Side-chain swaps in a minibinder against a lysozyme inhibitor domain

The binder covered a sheet face of mixed aromatic, aliphatic and acidic side chains, a neighbouring loop and the hydrophobic N-terminal stretch of its target, a C-type lysozyme inhibitor domain-containing protein from Gammaproteobacteria. Nothing was measured in a lab: all structures and outcomes were computed.

Target sequence: MKKLIMAILLSIAVPAIAQAKPATCQIEDSGKTIYKGKCNFDPQGNGSFYISHPSFAKKLNFEGIMVWIESKDQAVVQATKLSGGASTWGEATRSQKEKACWVGDWFKVCTWAQ

Starting binder, 75 residues: EDVTINATRFIGFMRLKVKVGDKDYTIFVRIKDGEIDEMVGWSKDPGLREDAEKWLKENYDEIAEVVEEVIRLTQ

Computed backbone of the complex, before any changes:
Amino acid sequence: MKKLIMAILLSIAVPAIAQAKPATCQIEDSGKTIYKGKCNFDPQGNGSFYISHPSFAKKLNFEGIMVWIESKDQAVVQATKLSGGASTWGEATRSQKEKACWVGDWFKVCTWAQ
Amino acid sequence: EDVTINATRFIGFMRLKVKVGDKDYTIFVRIKDGEIDEMVGWSKDPGLREDAEKWLKENYDEIAEVVEEVIRLTQ
């Protein structure tokens, strides 16, 4: 291994995680709602969360959406693919008008408690 | 040469904040059945996003070993 001289300082955080719960999700693509309905909301810690629903595969051609919180109003959004791995949609900001929503260049992801 | 990695372990995901010299990378990890499904390089700096992917590819085995160790320690 030609990179064995890499000195690594590692720290690990494991955030407290609440149980997954039912929610209502809305997903937009280029201003068009492509999904609105029931979804599973899986908190991941630090405000980050994963949403999914069995119908995403047929209706949307992906498994779920991970929202990685970077700060109070900043996130990175990825769709997890049916084939494995993820497609990074891009950066998103929390909507000031709709605080349940994360808005990117071409997408919007909203979640509400049921 | 000197690499700082701050890992945050979620249930099916892990995020690595990596500092290499003056550069900051993020690596997003999908975990399925206790194993790495995929690692993806990223950066808040749009000009470093291709570099983050390249760096991850060049160092894949080393980073995978770190991720696997974090998985083991947090199981």
């Amino acid at each position: 291994m030609k990179k064995l001289i890499m000195a690594i300082l590692l720290s690990i955080a494991v955030p407290a995680i609440a149980q997954a719960k039912p929610a209502t999700c809305q997903i937009e693509d280029s201003g068009k709602t492509i999904y609105k309905g029931k979804c599973n909301f899986d908190p991941q810690g630090n405000g980050s969360f994963y949403i999914s629903h069995p119908s995403f595969a047929k209706k949307l051609n992906f498994e779920g959406i991970m929202v990685w919180i970077e700060s109070k109003d900043q996130a990175v959004v990825q769709a997890t693919k049916l084939s494995g791995g993820a497609s990074t949609w891009g950066e998103a900001t929390r909507s000031q008008k709709e605080k349940a929503c994360w808005v990117g260049d071409w997408f919007k992801v909203c979640t509400w408690a049921q | 040469e000197d690499v700082t990695i701050n890992a945050t372990r979620f249930i099916g995901f892990m995020r690595l904040k990596v500092k290499v010299g003056d550069k900051d990378y993020t690596i997003f990890v999908r975990i399925k059945d206790g194993e790495i499904d995929e690692m993806v390089g990223w950066s808040k700096d749009p000009g470093l996003r291709e570099d983050a992917e390249k760096w991850l590819k060049e160092n894949y085995d080393e980073i995978a070993e770190v991720v696997e160790e974090v998985i083991r320690l947090t199981q």

All swaps were in the binder. Each design was built on and compared with the best so far, called the reference.

Design 1. A7->I and I11->W were made together. A7, in the first strand, had formed backbone hydrogen bonds with target S11 and A13, while I11, in the following loop, had rested on target I17. The variant was predicted to bind less strongly than the reference and was dropped. It could not be placed reliably, leaving the cause unknown.

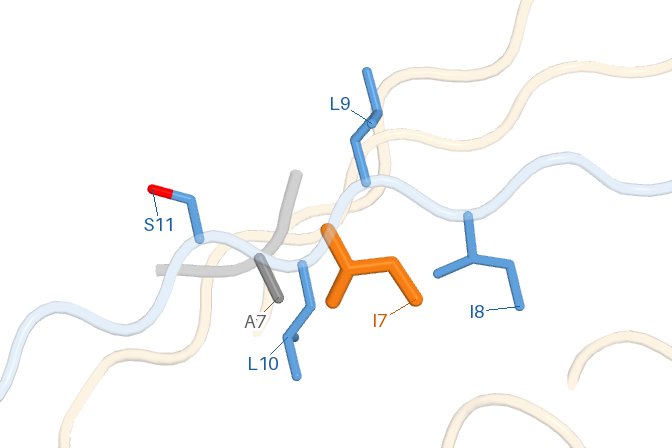
A7->I near target I8, L9, L10 and S11, with the old side chain gray, the new one orange and target residues blue. Here and below, any dashes link polar atoms that lie close in one sampled model; some don't hold up in repeat predictions, and the text doesn't count them.

Design 2. T4->I changed a first-strand residue that grazed target L9, and I11->K changed the loop residue against target I17. Together they boosted predicted binding, and this became the reference. I4 still only grazed L9, whereas K11 formed a salt bridge with target D42. That charge pair may have helped, but neither swap was tested alone.

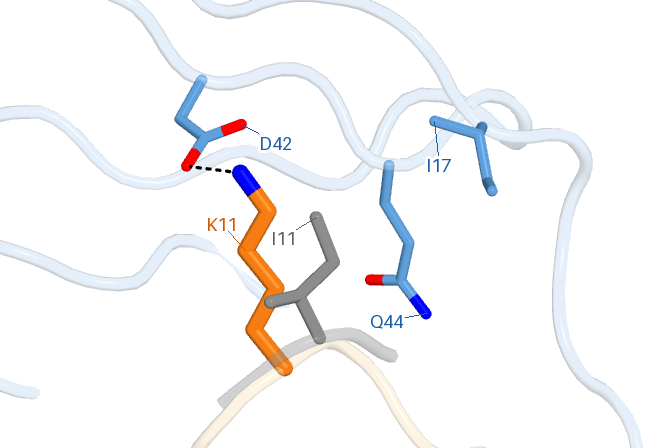
I11->K near target I17, D42 and Q44.

Design 3. F13->E replaced a second-strand ring nestled among target Y50, M66, W68 and T80. With this swap, modelled binding was severely compromised, and F13 stayed. The glutamate kept W68 and T80 but lost Y50 and M66. A charged side chain probably suited this largely hydrophobic patch poorly.

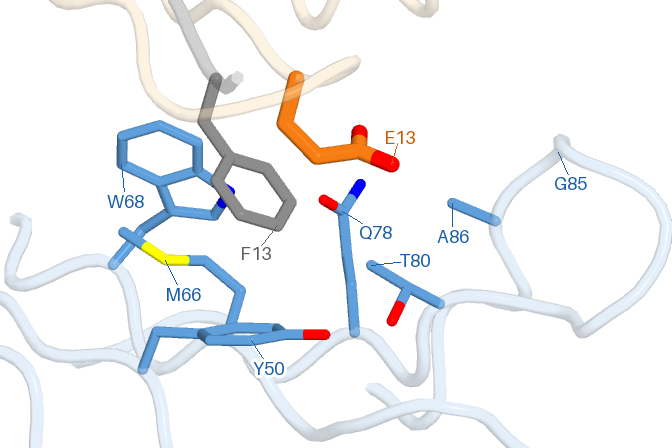
F13->E near target Y50, M66, W68 and T80.

Design 4. G41->A, in the fourth strand, accompanied E50->K, in the helix. Neither old residue had touched the target consistently. The variant was predicted to bind more strongly and became the reference. The new residues made no lasting contact either, though binder N6 regained a hydrogen bond to target S11. The contacts did not explain the gain; an effect on the binder's own fold was possible.

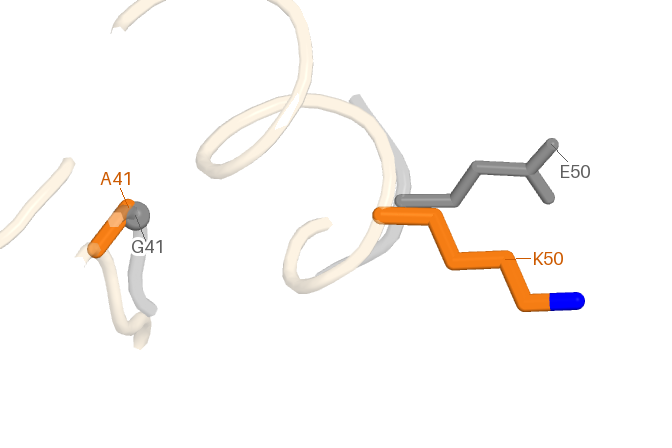
G41->A and E50->K, with no target residue close enough to draw.

Design 5. F28->L altered a third-strand residue lying against target W68, V76 and Q78. The swap sharply reduced predicted binding and was discarded. Leucine reached the same partners, so hydrophobicity alone seemed insufficient. The broad, flat ring probably filled the space better.

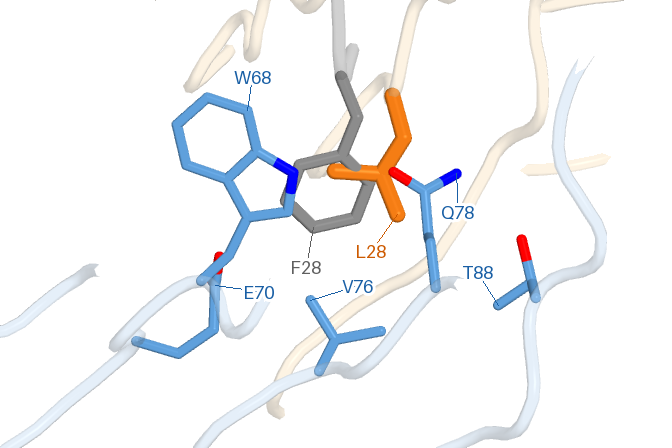
F28->L near target W68, V76 and Q78.

Design 6. K44->L changed a loop residue that had only brushed target E91. Binding was expected to suffer badly, so K44 stayed. Leucine lay against target E70, S71 and Q74 instead. It may have been a poor match for these polar neighbours, and the swap removed a positive charge near acidic residues.

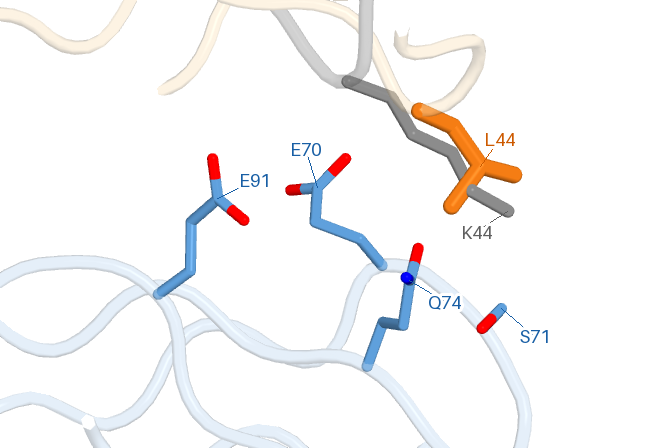
K44->L near target E70, S71, Q74 and E91.

Design 7. I4->E and A7->V both fell in the first strand, where I4 had skimmed target L9 and A7 had paired with the backbone of target S11 and A13. Predicted binding was about as strong as before, and the reference stood. E4 leaned on L9, while V7 kept the pairing and added target I12. Backbone bonding probably mattered more here than these side chains.

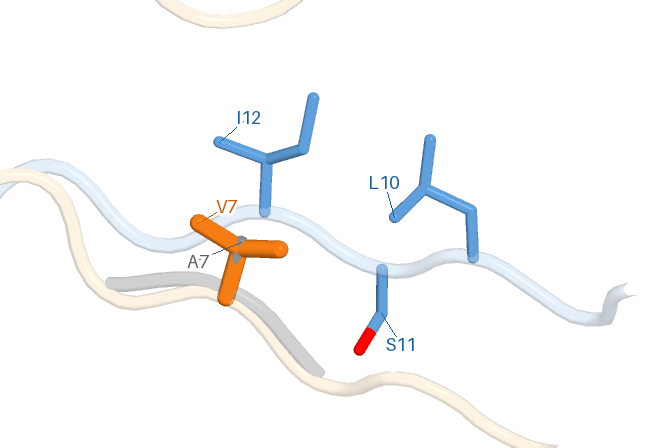
A7->V near target L10, S11 and I12.

Design 8. W42->S removed a fourth-strand indole that had covered target V76 and T88. This greatly reduced computed binding and was not kept. No dependable placement emerged. Serine was presumably too small and polar to replace that broad packing surface.

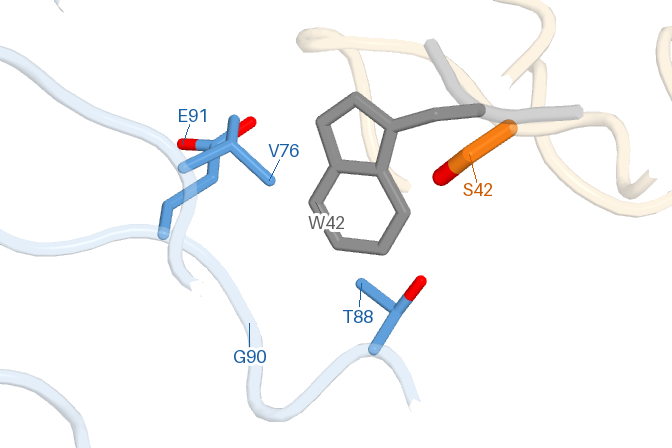
W42->S near target V76, T88, G90 and E91.

Design 9. F10->K replaced a loop ring touching target P15, Q44, G45 and W68. Modelled binding was heavily compromised, and F10 was retained. Lysine lost P15 but contacted target Q44, S48 and W68 and hydrogen-bonded to the G45 backbone. These contacts apparently could not make up for the aromatic packing.

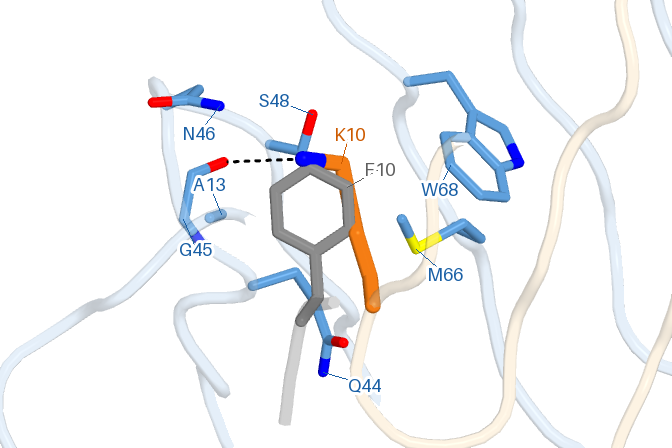
F10->K near target Q44, G45, S48 and W68.

Design 10. R9->L was combined with R30->Q. R9 had bonded to target A13 through its backbone, while R30, in the third strand, had formed a salt bridge with target E63 and touched T80. The variant was predicted to bind less strongly and was set aside. L9 kept the backbone bond, but Q30 gave up both partners for target A86. The lost salt bridge was a plausible cause, though not an isolated one.

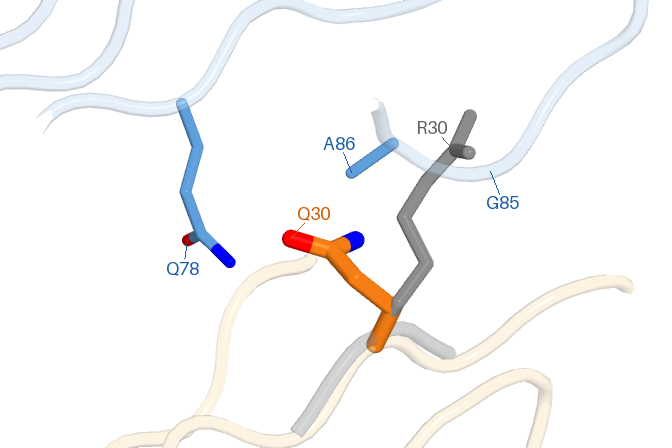
R30->Q near target Q78, G85 and A86, with the old binder laid onto the new pose.

Design 11. F10->N and G12->A shared a loop. F10 had touched target P15, Q44, G45 and W68, and the G12 backbone had hydrogen-bonded to Q44. The pair cut predicted binding steeply and was dropped. The binder's position became uncertain. Losing the ring could have sufficed, as in design 9, so the effect of G12->A remained unknown.

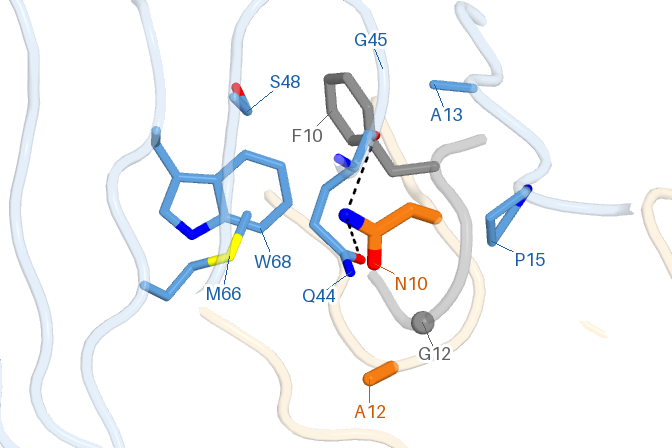
F10->N and G12->A near target P15, Q44, G45 and W68.

Design 12. A7->T accompanied F13->E. A7 had paired with target S11 and A13, and F13 had sat among target Q44, Y50, M66, W68 and T80. Binding was expected to be far weaker, and neither swap was kept. No trustworthy pose was found. F13->E had been very costly alone in design 3 and probably explained much of this loss.

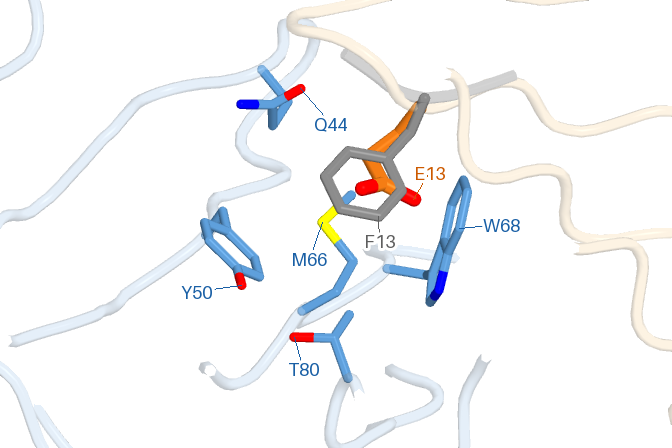
F13->E near target Y50, M66 and W68, with the variant laid onto the earlier design's pose.

Design 13. E38->Y changed a fourth-strand residue that had touched target G85 and hydrogen-bonded to the A86 backbone. The variant was predicted to bind much more strongly and became the reference. Tyrosine gave up that bond and lay against both G85 and A86, whose small size probably left room for a ring. The first strand's pairing also slipped by two residues, with binder A7 now bonding to target L9 and S11, so the gain may not have been purely local.

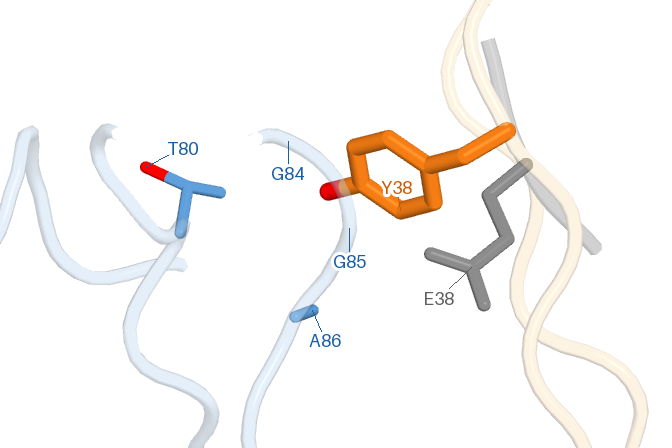
E38->Y near target T80, G84, G85 and A86.

Design 14. R30->D reversed the charge of the residue bridging to target E63. This greatly reduced predicted binding, and R30 stayed. The binder shifted, D30 met target G85 and A86, and the first strand slid back toward its earlier pairing. As in design 10, the salt bridge vanished, suggesting that E63 favored a long, positive partner.

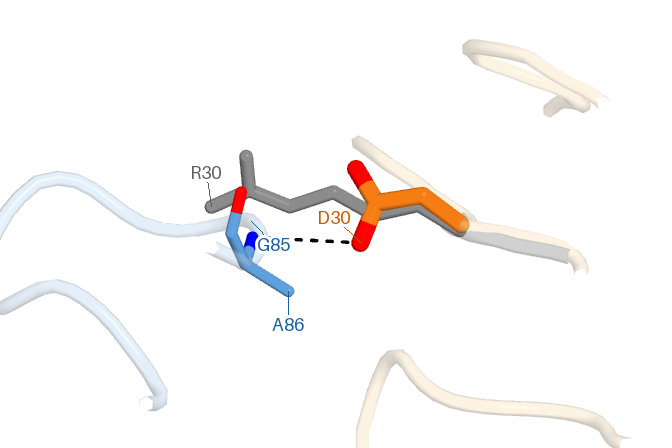
R30->D near target G85 and A86, with the old binder laid onto the new pose.

Design 15. K11->Y came with K17->R, in the second strand. K11 had formed a salt bridge with target D42 and a backbone bond with Q44, and K17 a salt bridge with target E70. Modelled binding was essentially untouched, so the reference remained. R17 preserved its bridge, while Y11 kept the backbone bond and rested on target A18 and Q44. The D42 bridge thus appeared replaceable, at least in this combination.

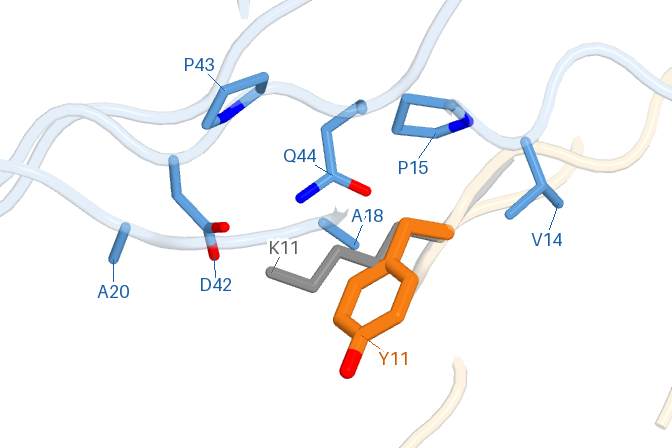
K11->Y near target A18, D42 and Q44.

Design 16. E62->L and V66->T altered helix residues lying against target L4 and I8, respectively. The variant was predicted to bind about as strongly as the reference and was not adopted. L62 still met L4, while T66 hardly reached I8. These contacts seemed forgiving, unless opposite effects had cancelled.

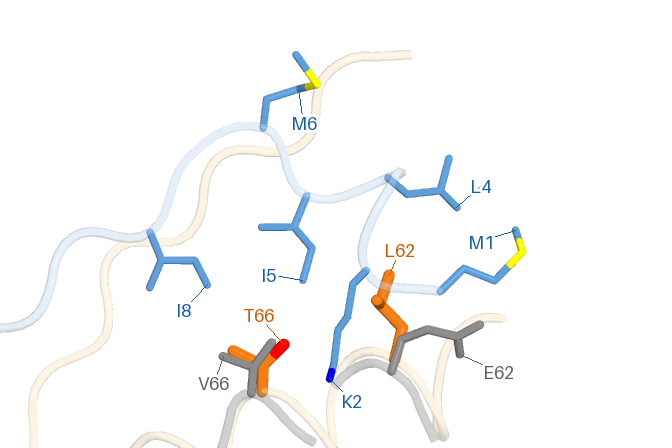
E62->L and V66->T near target L4, M6 and I8.

Design 17. I4->L and I5->L were adjacent first-strand swaps. I4 had grazed target A7, and I5 had paired with the backbone of target A7 and L9. They left predicted binding about the same and were not carried forward. Binder L4 settled against target A7, while L5 kept the pairing and touched target I8. Such similar side chains probably changed little in a backbone-led contact.

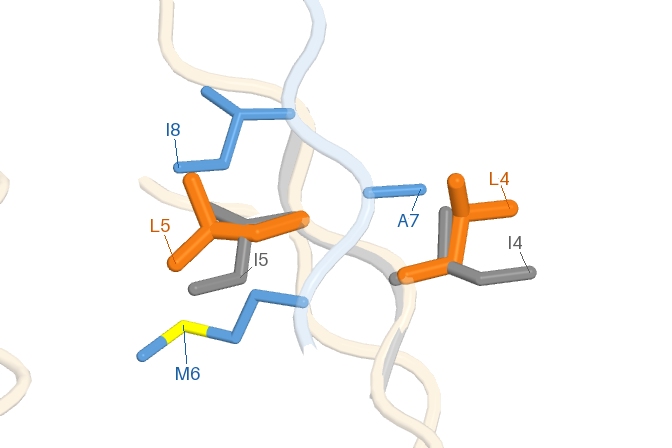
I5->L and I4->L near target M6, A7 and I8.

The best overall was design 13, carrying T4->I, I11->K, E38->Y, G41->A and E50->K. It had a confidently modelled interface and far better predicted binding than the start.

Final binder: EDVIINATRFKGFMRLKVKVGDKDYTIFVRIKDGEIDYMVAWSKDPGLRKDAEKWLKENYDEIAEVVEEVIRLTQ

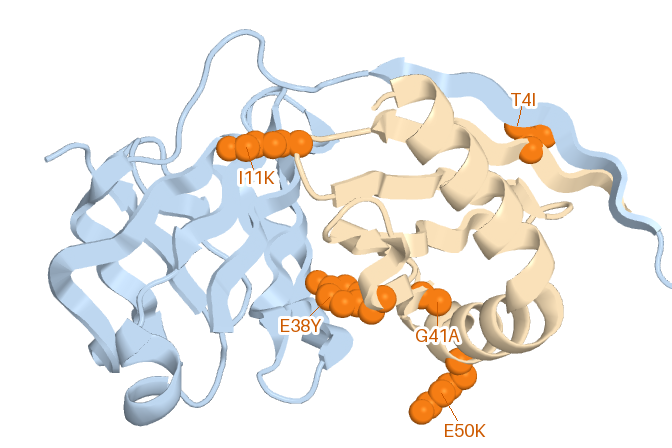
The final complex, with the target pale blue, the binder pale orange and side chains that differ from the start as orange spheres.

The predictions favored aromatic side chains across the target's sheet and adjoining loops: binder F10 by target Q44, G45 and W68; F13 on Y50, M66 and W68; F28 on W68, V76 and Q78; W42 on V76 and T88; and Y38 over G85 and A86. They also favored positive charges by the target's acids, most clearly binder R30 at target E63 and K44 near E91. Binder R15 and K17 both bridged to target E70, though neither charge was ever removed.

The first strand's backbone pairing with the target's N-terminus tolerated several side-chain changes, and binder position 11 accepted lysine or tyrosine. The changes to avoid, by these predictions, were smaller or charged replacements for the rings at binder positions 10, 13, 28 and 42, an acid at 30 and leucine at 44.